# Reading a Nanobody Interface One Substitution at a Time

Target, a nonstructural protein from an unclassified member of the Microviridae (possibly only one domain of it): MILQIFSVRDVQAEAFMQPFFAPAIGAALRSLTDAVNDEKHEFSKHSSDYTLYHLGSFDDNTGMVIPEDTPKRIISCLELVMKTTN

Starting binder, a nanobody (VHH): QVQLAESGGGLVQPGGSLRLSCSASGGTFDSGYSGWYRQAPGKQRELVASIFGTGDIKTNYADSVKGRFTISRDNVEKRVYLEMNNLKPEDTAVYYCNALIDDDLYWGQGTQVTVSS

Predicted structure:
Amino acid sequence: MILQIFSVRDVQAEAFMQPFFAPAIGAALRSLTDAVNDEKHEFSKHSSDYTLYHLGSFDDNTGMVIPEDTPKRIISCLELVMKTTN
Amino acid sequence: QVQLAESGGGLVQPGGSLRLSCSASGGTFDSGYSGWYRQAPGKQRELVASIFGTGDIKTNYADSVKGRFTISRDNVEKRVYLEMNNLKPEDTAVYYCNALIDDDLYWGQGTQVTVSS
Repeated sequence: MILQIFSVRDVQAEAFMQPFFAPAIGAALRSLTDAVNDEKHEFSKHSSDYTLYHLGSFDDNTGMVIPEDTPKRIISCLELVMKTTN
Repeated sequence: QVQLAESGGGLVQPGGSLRLSCSASGGTFDSGYSGWYRQAPGKQRELVASIFGTGDIKTNYADSVKGRFTISRDNVEKRVYLEMNNLKPEDTAVYYCNALIDDDLYWGQGTQVTVSS
């Protein structure tokens, strides 16, 4: 199975957070959207500081990691915020 | 090369309806994520509606458009739609779509919607 490797970059820390796996970019986006719109999650609290990147893939049959040439920017967490009435 | 294009914008009176279409060329978006965004003059671009999934479909809407706008996807025609009803002057903006097409996220160039008497 090929897993995709992602990380969220935190502009305030000037660093990529611990990477995570998902089976596809859509699955990563769905999970990230839930986190961004959960008022208890850190991503909801400064969403413009966080950006999703795709880093590469992992084949669990061969153990090979195939990186992107450079981290590929997917979307800012700000773009996943659903505005609600205060 | 893959491109997204929006269509269906225009000038409409308050209370009117429009249907926006987002079409892919050079690929298919029968997976993952699609979204509609809008940007009014002098404002930040905002997510208006999103649609996830091919089996267990999930849609999300901004509070300002709930009950008036509907996002949908046609995998056969390779299109994403935004049905806009009961339009208000506040809905005036450039509307953009984005979508996953072959595991990459693409953005359209935008279509103008103007709600004015």

The Microviridae are small viruses with single-stranded DNA genomes that infect bacteria. Residues in both chains are numbered sequentially from the first one shown, not by an antibody numbering scheme. All the structures and outcomes below are computed predictions; none has been measured in a laboratory.

## The site and the starting interface

The nanobody sits on a mixed surface of the target. One part is helical and includes Ile25, Gly26, Ala27, Leu29, Arg30 and Thr33, with Pro23 and Ala24 in the loop just before. Another is formed by strand residues Lys72, Arg73, Ile74 and Ile75. A third runs from Glu79 and Leu80 into the loop from Val81 to Thr85. The site thus offers greasy patches bordered by charges of both signs.

In the starting model, all three CDRs and part of the framework take part. In CDR1, binder Tyr33 rests against target Leu29. In CDR2, binder Phe52 covers target Leu29, Arg30 and Thr33, while binder Lys58 lies along target Arg30. In CDR3, binder Leu100 meets target Ile25 and Leu29, binder Asp104 forms a salt bridge with target Lys72, and binder Leu105 contacts target Ile74 and Ile75. From the framework, binder Arg45 forms a salt bridge with target Glu79, binder Tyr37 hydrogen-bonds to that residue's backbone, and binder Leu47 covers target Leu80 and Met82. Binder Asn60 also touches Met82, and binder Asp63 engages Lys83, Thr84 and Thr85.

Each round changes the running best, and a variant replaces it only if it ranks better.

## Round 1: S34A

Binder Ser34 is in CDR1 but has no steady contact with the target. The substitution to alanine removes its hydroxyl group.

The variant ranks about level with the running best, which stays as it was. Ala34 has no steady target contact either, so a neutral result is unsurprising: little at the interface depends on this side chain.

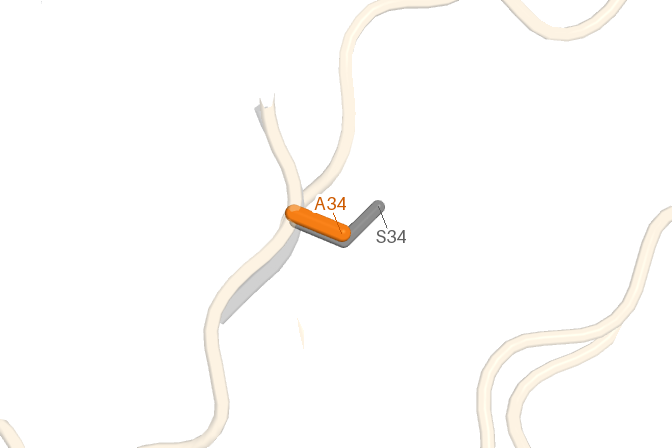
Close-up of S34A, with the old side chain in gray and the new one in orange; target residues are blue in these views, but none is close enough to be drawn here. Each close-up shows one of several predicted models, with close polar atoms joined by dashes; the description keeps to bonds found in a majority of the models.

## Round 2: K58R

Binder Lys58, in CDR2, lies against target Arg30, so two positive charges are already neighbors. Arginine keeps the charge but carries a bulkier head group.

This variant ranks worse and is not carried forward. The model does not settle on a reliable placement, so no new contacts can be described. Since the charge is unchanged, the larger head group may be harder to accommodate beside Arg30.

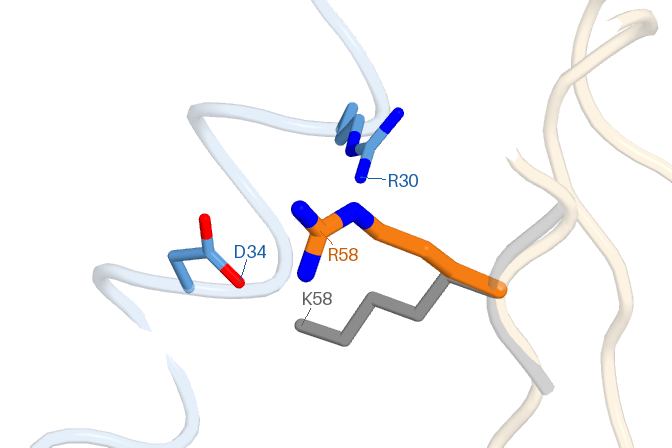
Close-up of K58R, laid onto the earlier design's pose, with target residues Arg30 and Asp34.

## Round 3: G32N/F52R

Two binder residues change together. Gly32, in CDR1, comes only marginally near target Gly26. Phe52, in CDR2, lies across target Leu29, Arg30 and Thr33. The first gains a polar side chain, and the second swaps an aromatic ring for a positive charge.

The pair is expected to hurt binding badly, and the running best stands. Neither new residue has a dependable predicted position. Placing an arginine next to target Arg30 plausibly adds repulsion while removing greasy contact, but the pair does not show how much each substitution contributes.

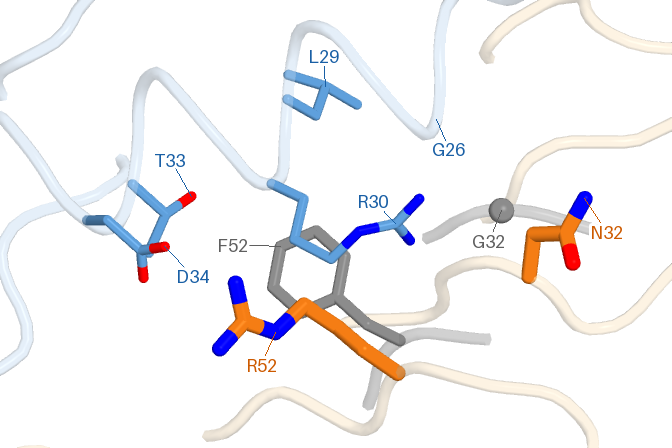
Close-up of G32N/F52R with target residues Gly26, Leu29, Arg30, Thr33 and Asp34.

## Round 4: G32R

Here binder Gly32 changes alone. Its only neighbor on the target is Gly26, at the edge of contact, and arginine puts a long, charged side chain where there was none.

The result is a worse ranking, and the glycine stays. The placement of Arg32 is uncertain, so its contacts cannot be read. A likely reason is bulk: the side chain needs room that glycine did not.

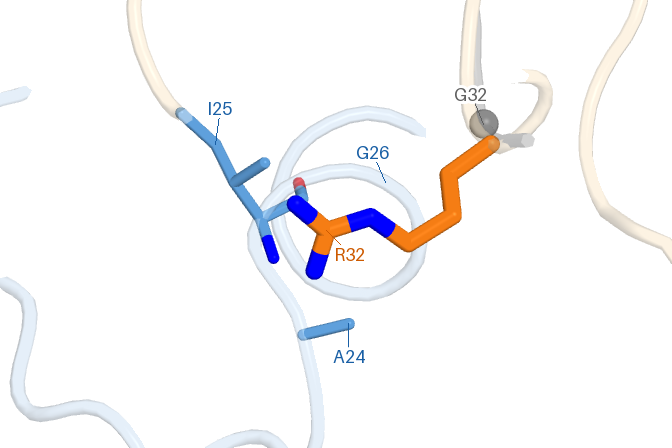
Close-up of G32R with target residues Ala24, Ile25 and Gly26.

## Round 5: Y33I

Binder Tyr33, in CDR1, rests against target Leu29. Isoleucine is still greasy, but it is smaller and has neither the aromatic ring nor the hydroxyl group.

Predicted binding drops sharply, and the substitution is dropped. No trustworthy pose emerges for Ile33. The loss of the broad aromatic side chain probably matters, since greasiness alone does not preserve the result.

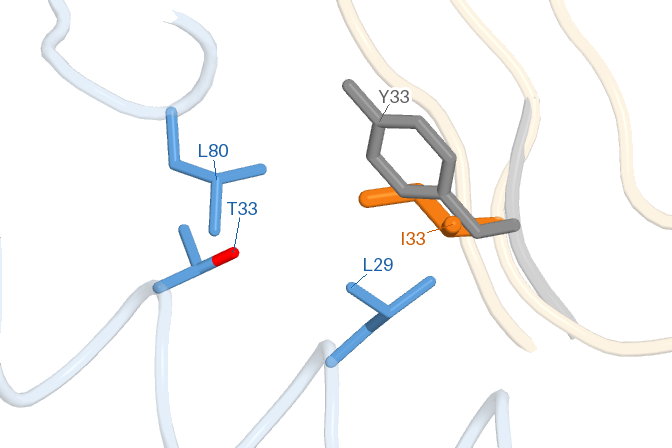
Close-up of Y33I, laid onto the earlier design's pose, with target residues Leu29, Thr33 and Leu80.

## Round 6: Y33V/K58R

This round combines two CDR positions of the binder. Tyr33, which touches target Leu29, becomes valine, and Lys58, which lies along target Arg30, becomes arginine.

The double variant ranks far worse, leaving the running best in place. The model is unsure where either new side chain goes. Valine, like isoleucine, lacks the aromatic ring, and K58R alone also ranks worse, so both changes may contribute, in unknown shares.

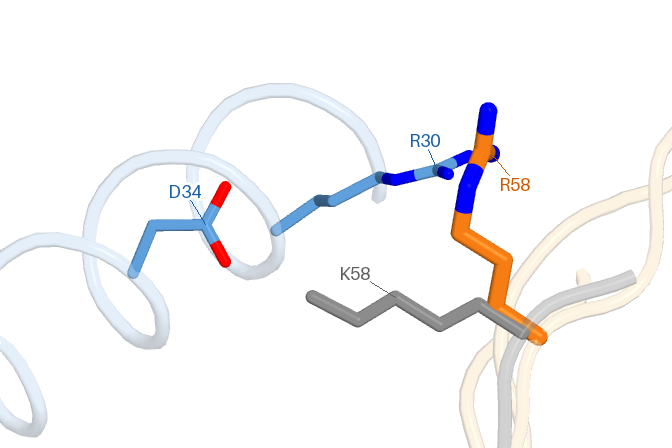
Close-up of K58R from the pair Y33V/K58R, laid onto the earlier design's pose, with target residues Arg30 and Asp34.

## Round 7: D104P

Binder Asp104, in CDR3, forms a salt bridge with target Lys72. Proline has no charge and restricts the backbone.

The variant is expected to bind less well, and Asp104 is retained. Pro104 has no clearly predicted position. The simplest inference is that target Lys72 loses its negatively charged partner.

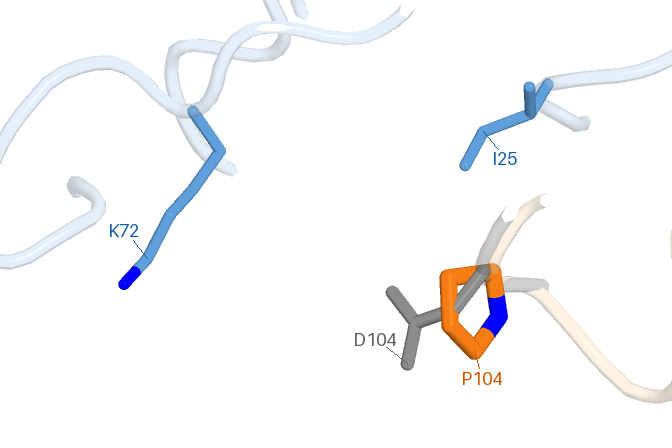
Close-up of D104P with target residues Ile25 and Lys72.

## Round 8: F52Y/D104Q

Both changes on the binder are conservative. Phe52, against target Leu29, Arg30 and Thr33, becomes tyrosine, which keeps the ring and adds a hydroxyl. Asp104, the salt-bridge partner of target Lys72, becomes glutamine, which is polar but uncharged.

Even so, the pair ranks worse and is set aside. Tyr52 keeps its contact with Arg30 but not those with Leu29 and Thr33. Gln104 replaces the salt bridge with a hydrogen bond to Lys72. Nearby, binder Asp103 gains contact with target Ile25, including a hydrogen bond to its backbone, and binder Trp107 reaches target Ile75. These gains evidently do not make up for the losses, though the pair cannot say which loss matters more.

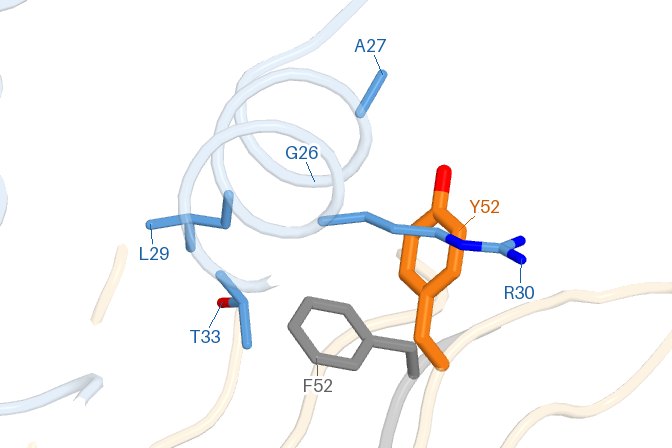
Close-up of F52Y from the pair F52Y/D104Q, with target residues Gly26, Ala27, Leu29, Arg30 and Thr33.

## Round 9: G32V

Binder Gly32, at the margin of contact with target Gly26, now becomes valine: uncharged, compact and greasy.

This too ranks worse, so glycine remains. Val32 is not placed with confidence. Because valine has no charge, the result again points toward a side chain of any kind being unwelcome here, rather than toward charge alone.

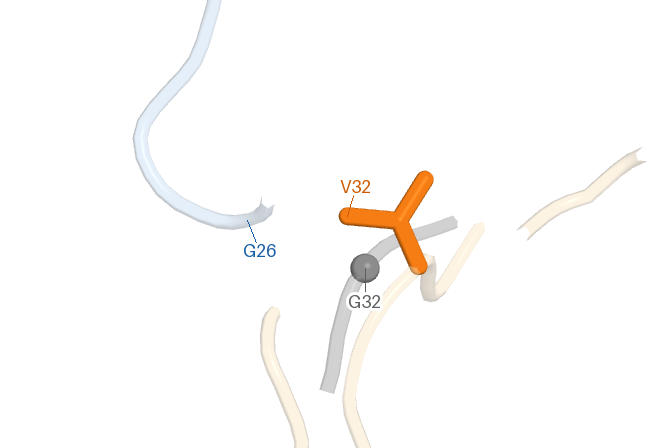
Close-up of G32V with target residue Gly26.

## Round 10: D103N

Binder Asp103, in CDR3, lies at the fringe of target Ile25 and Lys72. Asparagine is almost the same size but has no negative charge.

The variant ranks better and becomes the new running best. Asn103 has the same marginal contacts as Asp103 had, and the one listed gain is elsewhere, where binder Asp63 now also touches target Thr85. These contacts do not really explain the improvement, especially as a negative charge near Lys72 might have been expected to be useful.

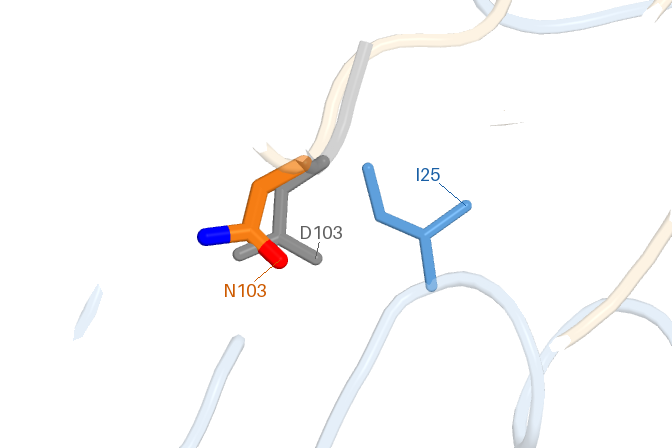
Close-up of D103N with target residue Ile25.

## Round 11: L100R

In the running best, binder Leu100, in CDR3, sits against target Ile25. Arginine makes this position long and positively charged.

The substitution is expected to do serious harm and is rejected. Arg100 has no well-defined pose. A charged group is probably a poor match for the greasy surface of Ile25.

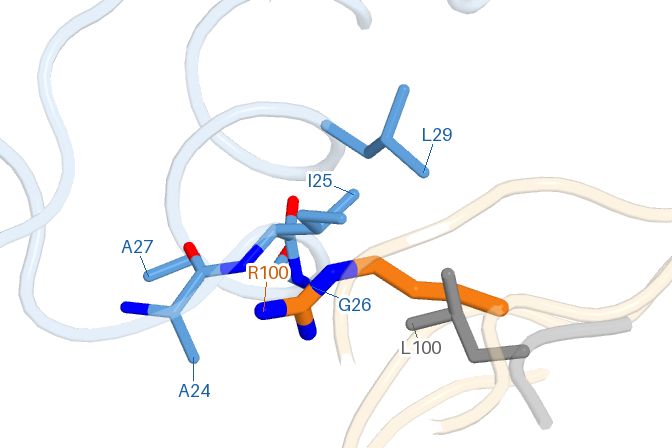
Close-up of L100R, laid onto the earlier design's pose, with target residues Ala24, Ile25, Gly26, Ala27 and Leu29.

## Round 12: F52L/L105I

Two greasy binder residues are exchanged for other greasy ones. Phe52, covering target Leu29, Arg30 and Thr33, becomes leucine. Leu105, in CDR3 against target Ile74 and Ile75, becomes isoleucine.

The pair ranks far worse, and neither substitution is kept. Both new side chains are left without a firm predicted position. Leucine cannot replace the flat aromatic face of Phe52, which may be the larger problem, but this pair alone cannot prove it.

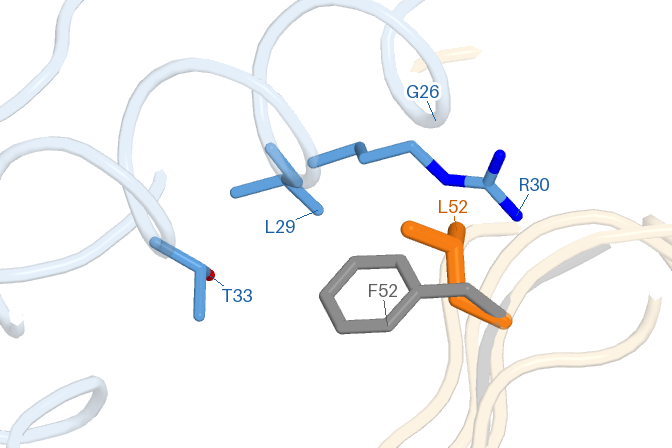
Close-up of F52L from the pair F52L/L105I, laid onto the earlier design's pose, with target residues Gly26, Leu29, Arg30 and Thr33.

## Round 13: F52Q

Binder Phe52 now changes alone, from an aromatic ring to a polar, uncharged chain. The contacts at stake are again target Leu29, Arg30 and Thr33.

A steep fall in the ranking follows, and Phe52 stays. Gln52 touches only Thr33, and the binder as a whole adopts a different pose. Losing the greasy ring likely weakens the hold on this part of the helix.

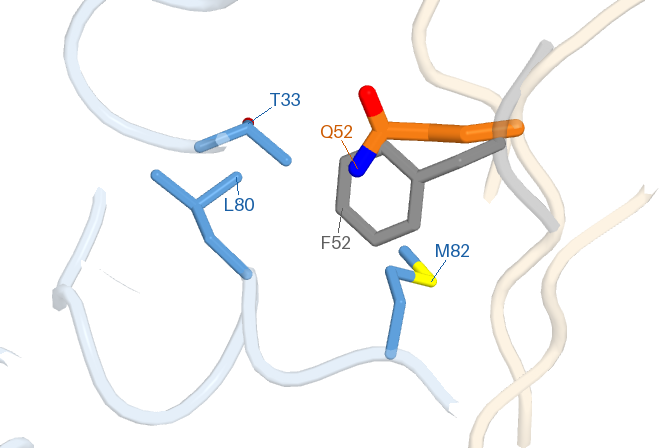
Close-up of F52Q, with the old binder laid onto the new pose, and target residues Thr33, Leu80 and Met82.

## Round 14: T54W/L105I

Binder Thr54, in CDR2, makes no steady contact with the target; tryptophan gives it a large aromatic side chain. In the same round, binder Leu105, against target Ile74 and Ile75, becomes isoleucine.

The pair ranks better, and both substitutions enter the running best. Trp54 now covers target Pro23, Ala24 and Ala27, while Ile105 keeps Ile74 but no longer touches Ile75. Binder Tyr33 also reaches target Leu80, and binder Asn103 settles against target Ile25. The new aromatic contact with small, greasy residues is a plausible source of the gain, but the two substitutions were not separated.

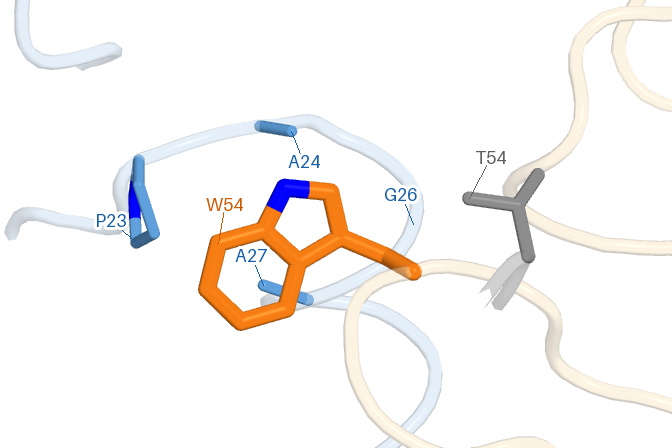
Close-up of T54W from the pair T54W/L105I, with the old binder laid onto the new pose, and target residues Pro23, Ala24, Gly26 and Ala27.

## Round 15: S50V

Binder Ser50, in CDR2, only grazes target Met82. Valine replaces its hydroxyl-bearing side chain with a greasy one.

This variant ranks better and is carried forward. Val50 itself still only grazes Met82, though binder Asn60 now makes firmer contact with that residue. A greasy side chain suits a methionine neighbor, but the modest change in contacts explains the gain only in part.

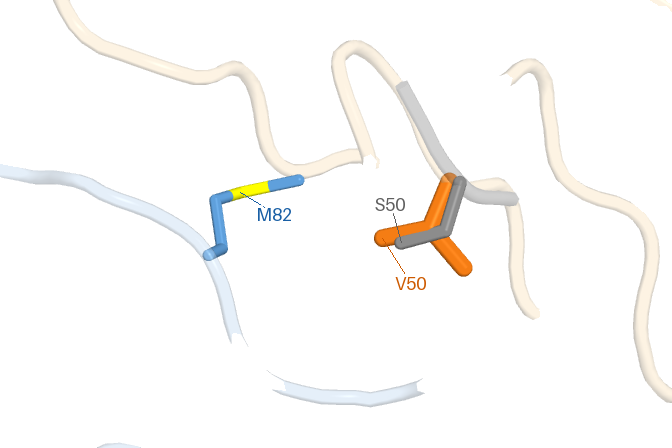
Close-up of S50V with target residue Met82.

## Round 16: F52D

Binder Phe52 still covers target Leu29, Arg30 and Thr33. Aspartate is small and negatively charged, so it could in principle attract Arg30.

The computed outcome is far worse, and the running best is unchanged. The model gives no secure position for Asp52. Any attraction to Arg30 apparently does not compensate for the lost aromatic surface.

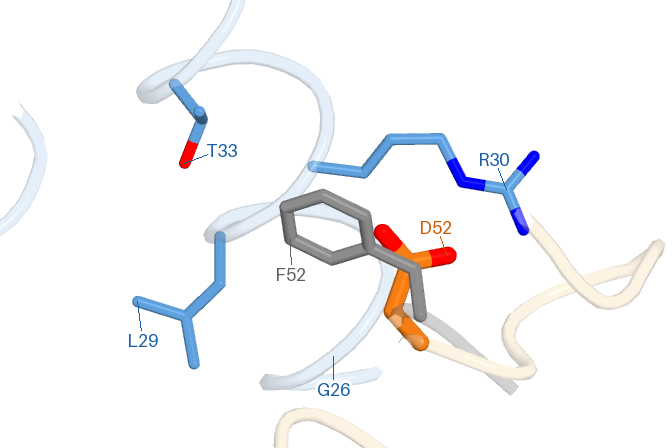
Close-up of F52D, laid onto the earlier design's pose, with target residues Gly26, Leu29, Arg30 and Thr33.

## Round 17: L100W

Binder Leu100 sits against target Ile25. Tryptophan is also greasy, but much larger.

It ranks far worse, and Leu100 is kept. Trp100 does touch both Ile25 and Ile74, binder Trp54 gains Gly26, and binder Asp104 makes added contact with Lys72. However, the backbone hydrogen bond from binder Asp56 to target Arg30 disappears, as does the contact between binder Asn103 and Ile25. The extra bulk probably disturbs its surroundings more than its own contacts repay.

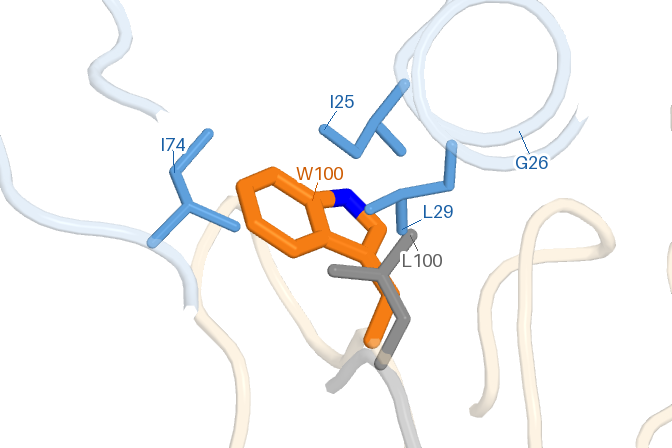
Close-up of L100W with target residues Ile25, Gly26, Leu29 and Ile74.

## The final design

The overall best is the design from the S50V round. It carries D103N, T54W, L105I and S50V, and ranks far better than the starting binder, with a confidently predicted interface.

Final binder: QVQLAESGGGLVQPGGSLRLSCSASGGTFDSGYSGWYRQAPGKQRELVAVIFGWGDIKTNYADSVKGRFTISRDNVEKRVYLEMNNLKPEDTAVYYCNALIDNDIYWGQGTQVTVSS

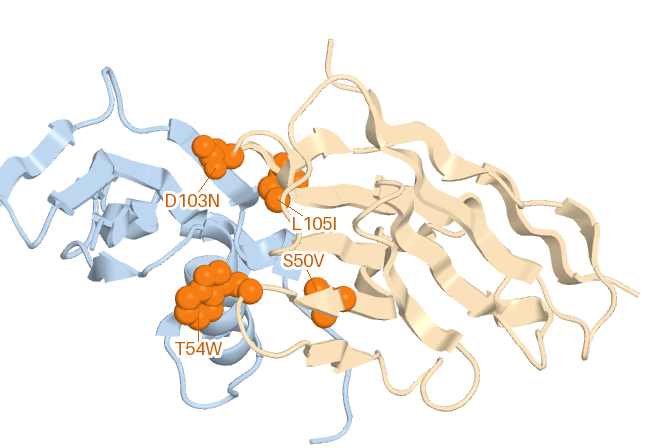
The whole final complex, with the target in pale blue, the binder in pale orange and the side chains that differ from the start as orange spheres.

## What this target wants from a binder

The predictions favor an aromatic, greasy center in CDR2. Every replacement tried for binder Phe52 ranks worse, whether charged, polar or aliphatic; even tyrosine does, although it was tested only alongside D104Q. Binder Tyr33 also appears to need its aromatic ring, since isoleucine fails alone and valine fails in a pair. Near target Pro23, Ala24 and Ala27, a tryptophan at binder position 54 looks favorable, with the reservation that it arrived together with L105I.

In CDR3, position 100 favors a medium-sized greasy residue: leucine outranks both charged arginine and oversized tryptophan. Position 104 favors a negative charge facing target Lys72; proline ranks worse alone, and glutamine does so in a pair. At position 103, asparagine is preferred to aspartate for reasons the contacts leave open. Isoleucine at 105 is acceptable alongside Trp54, but its own effect is unknown.

Small details matter too. Position 32 favors glycine, with no larger side chain tolerated so far. Position 58 favors lysine over arginine beside target Arg30, and position 50 favors valine over serine near Met82. Position 34 seems indifferent to the loss of its hydroxyl. The framework contacts made by binder Tyr37, Arg45, Leu47 and Asp63 persist in the final model, so keeping them is sensible, although no round tests them directly.

Overall, the predictions favor greasy, well-fitted side chains over the helix, with a negative charge for Lys72 and a positive one for Glu79. They advise against putting charge into the greasy contacts, trimming the aromatic residues, or adding bulk where the fit is already close.